# Fitting a minibinder to a TfoX N-terminal domain

A site that mixes greasy side chains with positive charges poses a chemical problem: a binder has to cover the nonpolar surface without stranding polar groups away from water. The target here, a TfoX N-terminal domain-containing protein from Rickettsiales, presented such a mixture to a 93-residue minibinder.

Target sequence: MSDSYVDYILDLLSPYGNITAKRMFGGHGIYKDSVIIALIINEELYFKADGTNKEQYEKLGSSPFIYEAKGKPVVISYWQVPLEILEDTSKLPVWMEQSFEISLKILQEKNRKKKL

Starting binder: SFYFTDENGGGLMKIDFDEDEEDEEYTYFLDLQLDKKEDVFNVYVRRGEKGEKDPWQADKVGALVIKDASKYSLDELFEMAYLMGKKFIRRLR

Structure prediction before any mutation:
Amino acid sequence: MSDSYVDYILDLLSPYGNITAKRMFGGHGIYKDSVIIALIINEELYFKADGTNKEQYEKLGSSPFIYEAKGKPVVISYWQVPLEILEDTSKLPVWMEQSFEISLKILQEKNRKKKL
Amino acid sequence: SFYFTDENGGGLMKIDFDEDEEDEEYTYFLDLQLDKKEDVFNVYVRRGEKGEKDPWQADKVGALVIKDASKYSLDELFEMAYLMGKKFIRRLR
């Protein structure tokens, strides 16, 4: 994977928060304030999504990330960011903030369970 | 078990045990990273809740290393990492 694509994405997202990247699982995890919001795999950007917002991805022909386990596909809810969104400064931060809120809720639920 | 490989020699493995070992409290993934500068293959063990499908939600619980990585093919490194990872996880149980 080219580090130049990761740098490009970091530059693109940096106006909208404290954005960092970590090499993980043959790609990169992208974090806002240490909360995972996106993946970069094979020079494609995927945003964390769920049932609250995945329809906006589906309408633009996006697809979720899929890996294989035991010869079978496993779908995880990170959706390819359409180019038209990546290039739209009015929509990009809105979509990114949705991913942040989704992941933050998951992290907060995990932290609550650890206290119990 | 499976993985995907980027051009830099990294990958993901989901660790799967035989049926008699499947009643696990946790799901495990290996985060595989080739470090060409140090000539090591890093094998990070990550743990999620039972049924976790998202490796990026799993926490690091171990770090293993294969030294002299350039002596081995990438396929050999993945097989070594898988066996080392399974052995490490069994010792956690």

All structures and shifts in binding were computed, and none was checked by experiment. At each step, a script mutated the template, meaning the best design so far. Residues belong to the binder unless marked as the target's.

## Step 1

Serine in place of Leu12 and methionine in place of Gln57 drew a predicted call of no real difference. Ser12 kept contact with target Phe25 but lost target Tyr67, while Met57 added packing against target Ile36, Ser103, Ile106 and Leu107. Gain and loss may have cancelled, and the template stayed.

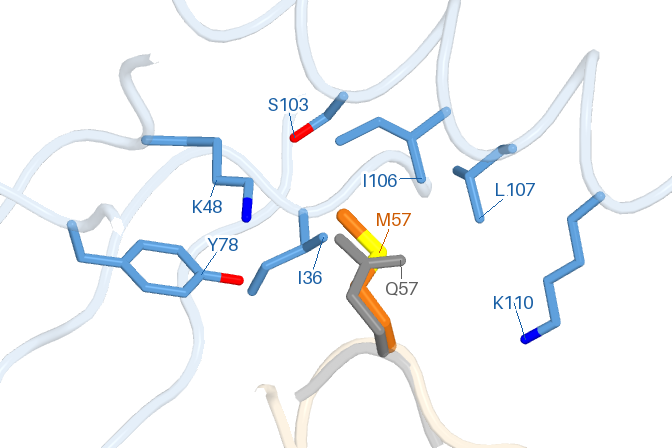
Methionine (orange) in place of Gln57 (gray), with target residues in blue, including Ile36, Ile106 and Lys110. In every panel, a dashed line is a polar contact in that particular model; the text counts only contacts that most of the models share.

## Step 2

Aspartate in place of Phe2, leucine in place of Phe4 and glycine in place of Asp31 rendered the binder far less potent in prediction. No reliable pose emerged. Both rings had rested on the target, and Asp31 had hydrogen-bonded to the backbone of target Phe25, so several losses could have contributed.

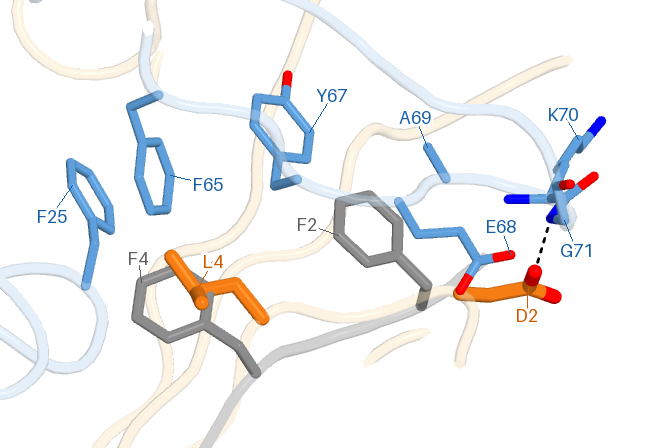
Aspartate and leucine in place of Phe2 and Phe4, with target Phe25, Phe65 and Tyr67.

## Step 3

Set against the template, a variant with serine in place of Asp6, phenylalanine in place of Gly11 and lysine in place of Glu49 showed far inferior predicted binding. Its placement was uncertain. Reversing the charge that had paired with target Lys113, or crowding target Phe25, might explain this.

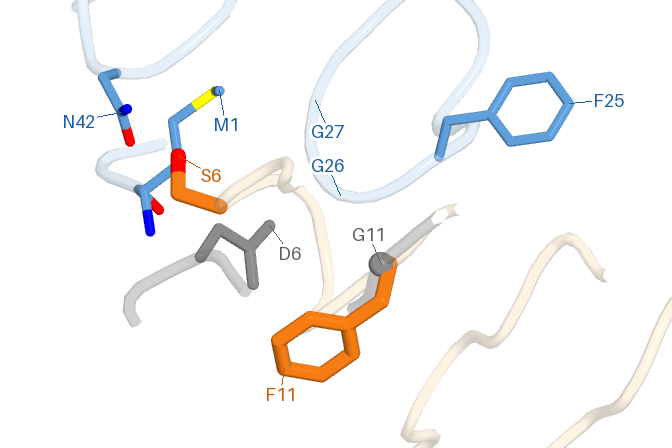
Phenylalanine and serine in place of Gly11 and Asp6, overlaid on the earlier pose near target Phe25 and Gly26.

## Step 4

With tryptophan in place of Asn8 and methionine in place of Asp31, the complex was expected to form far less readily. It could not be modelled confidently. Asn8 had only grazed the target, making the missing Asp31 carboxylate, a strong hydrogen-bond acceptor, the likelier cause.

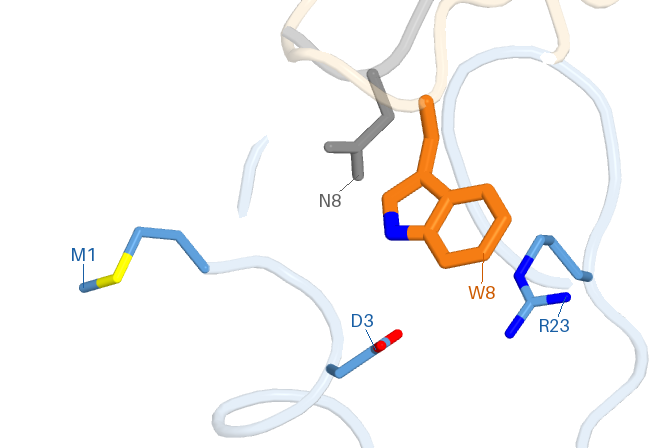
Tryptophan in place of Asn8, with target Met1, Asp3 and Arg23.

## Step 5

For phenylalanine in place of Glu49 and proline in place of Asp59, the computed call was far worse. The acids had formed salt bridges with target Lys113 and Lys114, and proline may also have distorted its strand. No dependable structure was available to tell.

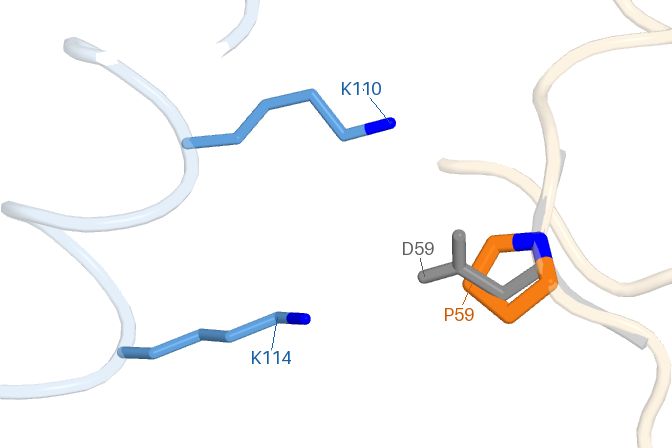
Proline in place of Asp59, overlaid on the earlier pose near target Lys110 and Lys114.

## Step 6

Alanine in place of Gly11 and isoleucine in place of Leu32 left predicted potency about the same. Position 11 still brushed target Phe25 and Gly26, and position 32 still made no lasting contact. Neither conservative mutation was kept.

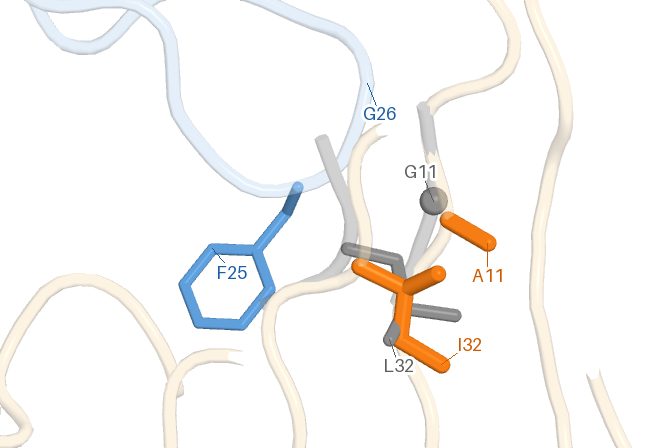
Alanine and isoleucine in place of Gly11 and Leu32, with target Phe25 and Gly26.

## Step 7

The variant with aspartate in place of Phe29, alanine in place of Glu49 and glutamate in place of Asp59 was far inferior to the template in computed binding. Its pose was unresolved. Aspartate was probably a poor substitute for a ring lying against target Phe25, and alanine could not pair with target Lys113.

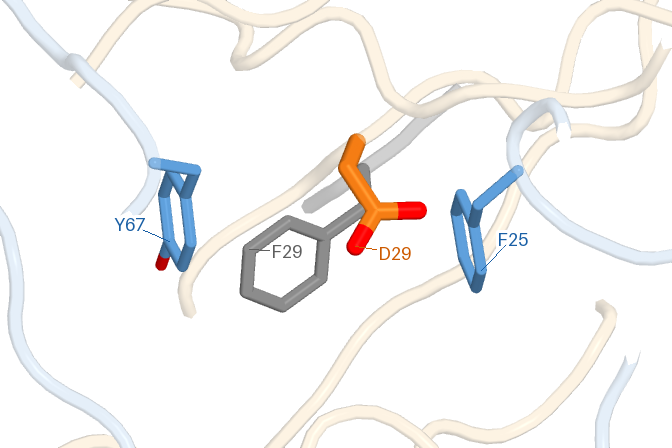
Aspartate in place of Phe29, overlaid on the earlier pose near target Phe25 and Tyr67.

## Step 8

Given isoleucine in place of both Asp6 and Glu7, and histidine in place of Arg46, the complex was predicted to form more readily. Ile6 lost contact with target Gly26, which Ile7 only skimmed. His46 stayed against target Phe25, gave up target Met24 and removed a positive charge near target Lys22. Reduced repulsion may have helped, although that close approach had also vanished in step 1 without net benefit. All three mutations entered the template.

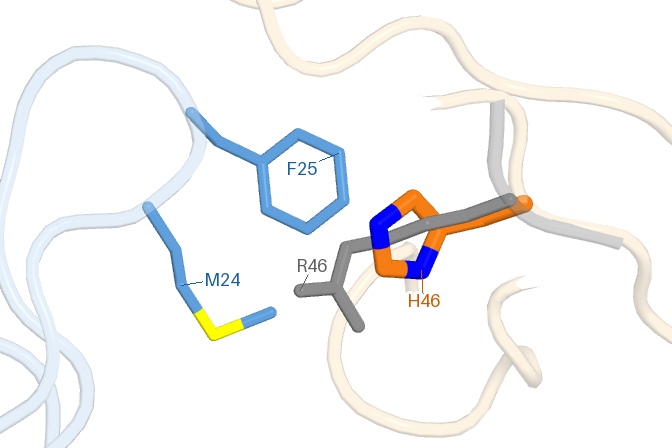
Histidine in place of Arg46, with target Met24 and Phe25.

## Step 9

Tryptophan in place of Glu19 and isoleucine in place of Gln33 received a predicted call of worse. Isoleucine could not reproduce glutamine's hydrogen bond to the backbone of target Arg23, and Trp19 scarcely reached target Lys70. The binder shifted, and Leu12 left target Phe25 and Tyr67.

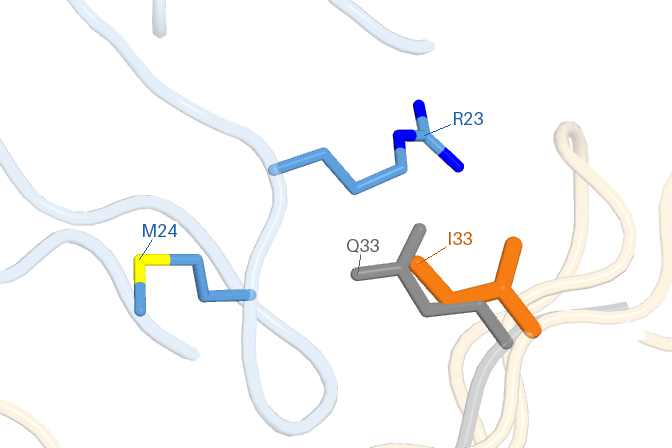
Isoleucine in place of Gln33, with target Arg23 and Met24.

## Step 10

Leucine in place of Ile6, aspartate in place of Gly11 and isoleucine in place of Phe29 lowered predicted potency. Ile29 settled against target Phe25 and Lys14 against target Glu68, while Leu6 and Asp11 found no stable partner. Leu12 lost target Phe25, possibly outweighing the gains.

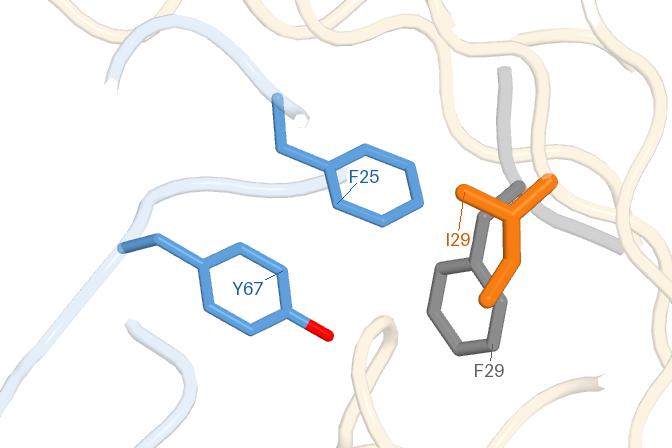
Isoleucine in place of Phe29, with target Phe25 and Tyr67.

## Step 11

Compared with the template, a variant carrying glutamate in place of both Asp31 and Lys53 had inferior modelled binding. Both positions kept their contacts, but Gln33 let go of target Arg23. The longer acid at 31 may have disturbed this neighbour along the strand.

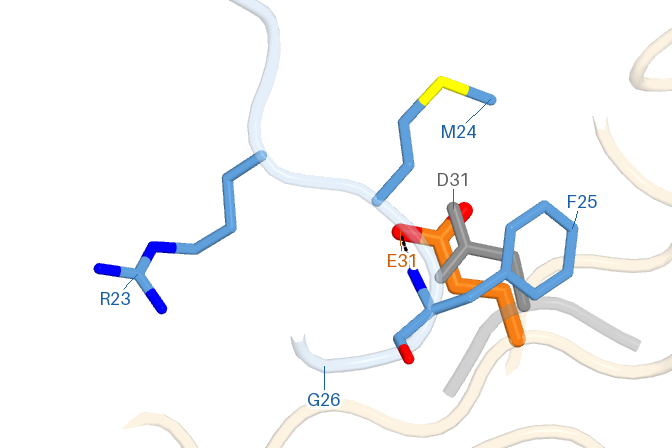
Glutamate in place of Asp31, with target Arg23, Met24 and Phe25.

## Step 12

With methionine in place of Phe4, tyrosine in place of Asp31 and histidine in place of Trp56, the complex was expected to form far less readily. No trustworthy pose resulted. Trp56 had nestled among target residues including Met24, Phe25, Ile36, Leu39 and Ile76. Smaller, more polar histidine probably suited that pocket poorly, though losing Asp31 could also account for the decline.

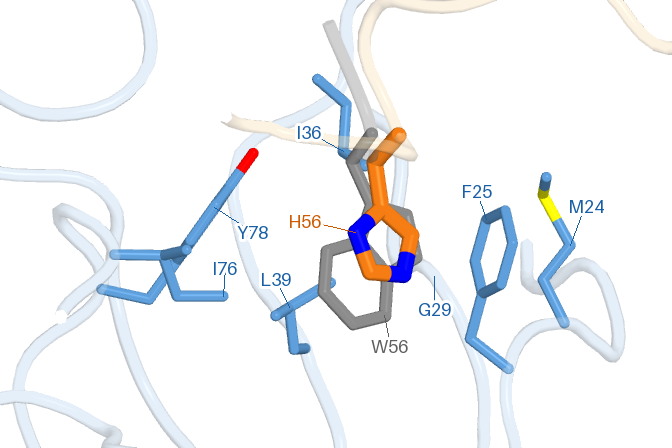
Histidine in place of Trp56, with target Met24, Phe25, Ile36, Leu39 and Ile76.

## Step 13

For lysine in place of Glu49 and glutamate in place of Asp54, the predicted call was far worse. The geometry was uncertain. Asp54 had formed a salt bridge with target Lys48 and a hydrogen bond with target Tyr78, which extra length might spoil. Glu49 only brushed target Lys113 in this template, but lysine could still have been repelled.

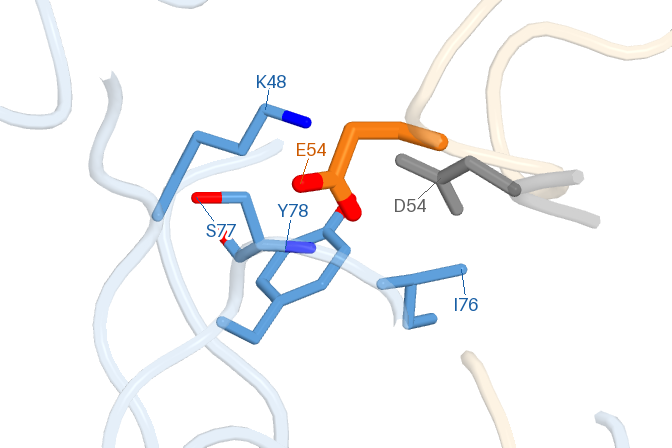
Glutamate in place of Asp54, overlaid on the earlier pose near target Lys48 and Tyr78.

## Step 14

Tryptophan in place of Phe4, leucine in place of Glu19 and tyrosine in place of Lys53 rendered the modelled binder less potent. Contacts at these positions were unchanged, suggesting an indirect effect. The binder moved, pairing Glu21 with target Lys70 but separating Leu12 from target Phe25 and Tyr67.

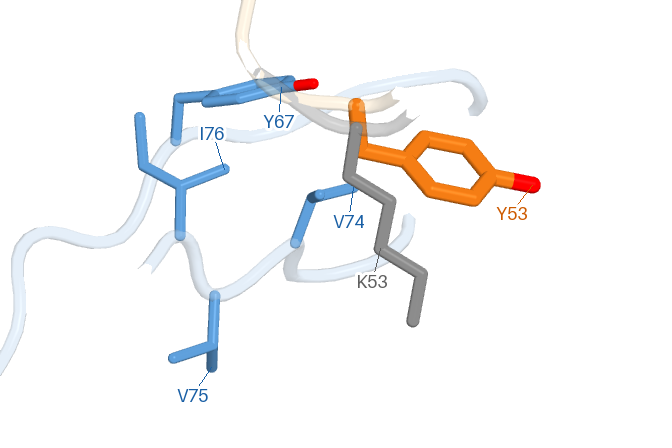
Tyrosine in place of Lys53, with target Tyr67 and Val74.

## Step 15

A variant with histidine in place of Phe2, arginine in place of Leu12 and alanine in place of Leu30 was far inferior in predicted binding. Neither His2 nor Arg12 engaged the target, and Ile7 and Met13 took over Leu12's aromatic partners. A charge probably fitted that patch badly, and trimming Leu30 may have loosened the fold.

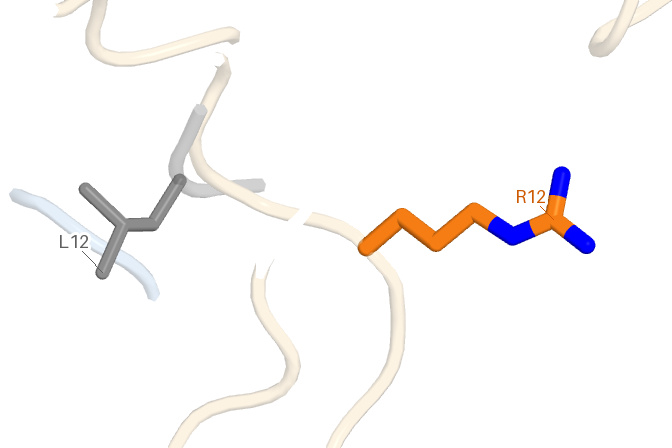
Arginine in place of Leu12, with the old binder overlaid on the new pose and no target residue near enough to draw.

## Step 16

Given aspartate in place of Asn8, glycine in place of Asp16 and glutamate in place of Asp31, the complex was predicted to form far less readily. Asp8 had no steady partner, and Gly16 lost target Lys70. Glu31 kept its contacts while Gln33 again left target Arg23, reinforcing the suspicion from step 11.

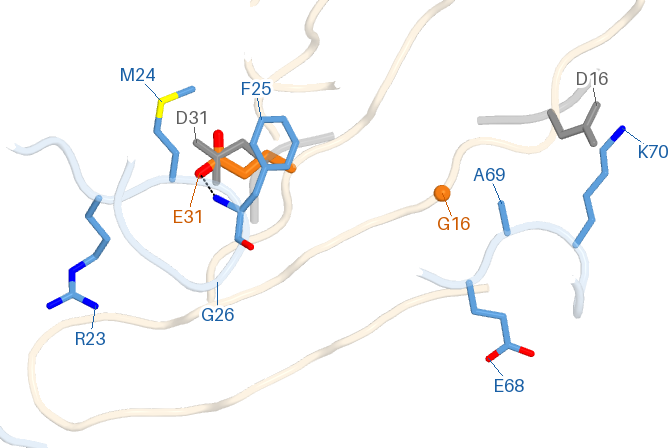
Glutamate and glycine in place of Asp31 and Asp16, with target Arg23, Phe25 and Lys70.

## Step 17

Asparagine in place of Ile6 and isoleucine in place of Lys14 drew a computed call of no real difference. Asn6 hydrogen-bonded to the backbone of target Gly26, and position 14 moved from target Ala69 to target Tyr67. Phe4 gained target Gly26 while Trp56 lost target Ile41. The template stayed.

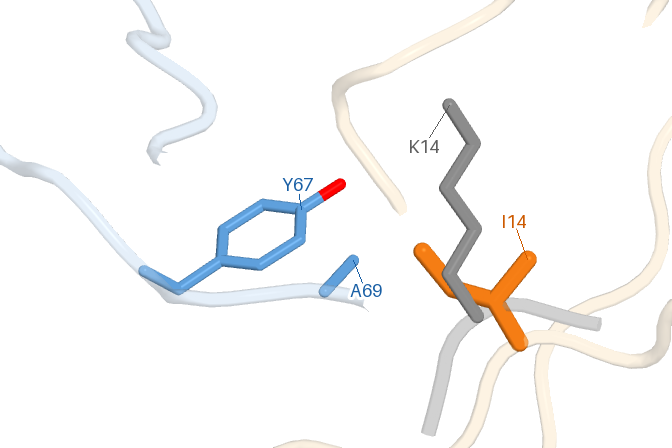
Isoleucine in place of Lys14, with target Tyr67 and Ala69.

## Step 18

Asparagine in place of Ile6 and aspartate in place of Gly10 made the binder more potent in prediction. Asn6 again bonded to target Gly26, while target Arg23 gained a salt bridge with Asp10 and a hydrogen bond with the Leu34 backbone. Since Asn6 had brought no net gain alongside Ile14, Asp10 was the likelier contributor, though it was never tried alone. Both mutations entered the template.

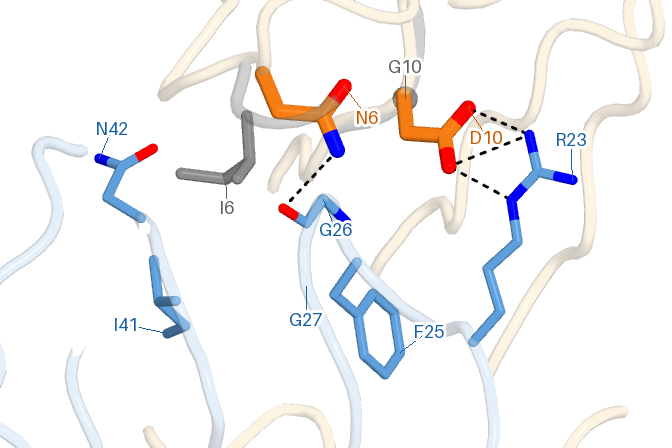
Asparagine and aspartate in place of Ile6 and Gly10, with target Arg23 and Gly26.

## Step 19

Set against the new template, a variant with glutamate in place of Lys14 and isoleucine in place of Asp31 showed far inferior predicted binding. It could not be placed reliably. Lys14 had made only glancing contacts, so suspicion fell on removing Asp31's hydrogen bond to target Phe25.

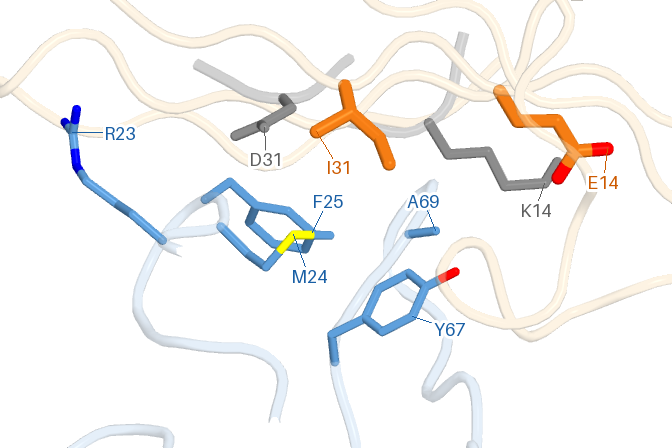
Isoleucine and glutamate in place of Asp31 and Lys14, with target Met24, Phe25 and Tyr67.

## The resulting design

The best design came from step 18, with predicted binding far better than the start's. It carried asparagine in place of Asp6, isoleucine in place of Glu7, aspartate in place of Gly10 and histidine in place of Arg46.

Final binder: SFYFTNINGDGLMKIDFDEDEEDEEYTYFLDLQLDKKEDVFNVYVHRGEKGEKDPWQADKVGALVIKDASKYSLDELFEMAYLMGKKFIRRLR

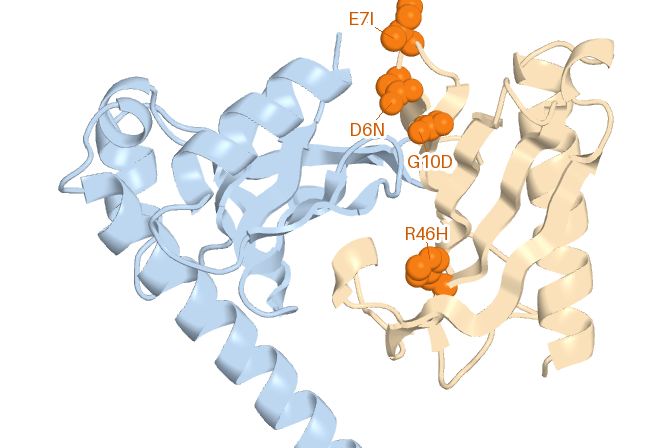
The final complex, with the target pale blue, the binder pale orange and side chains that differ from the start as orange spheres.

## What the predictions favored

Because mutations always came in groups, each preference is an inference. The predictions favored a large aromatic, Trp56, in the target's hydrophobic pocket, with Leu12 and His46 against target Phe25. Serine at 12 was tolerated alongside Met57 and preserved that contact.

Around this core, they favored polar side chains that reached the target's backbone: Asp31 to Phe25, Gln33 to Arg23 and, less clearly, Asn6 to Gly26. The acids Asp10, Asp16, Glu49, Asp54 and Asp59 met target Arg23, Lys70, Lys113, Lys48 and Lys114, respectively.

The changes to avoid were removing or reversing those acids, lengthening Asp54, and putting charge at positions 11, 12 or 29 beside target Phe25. Most consistently, every variant that replaced Asp31, even with glutamate, was predicted to bind less well.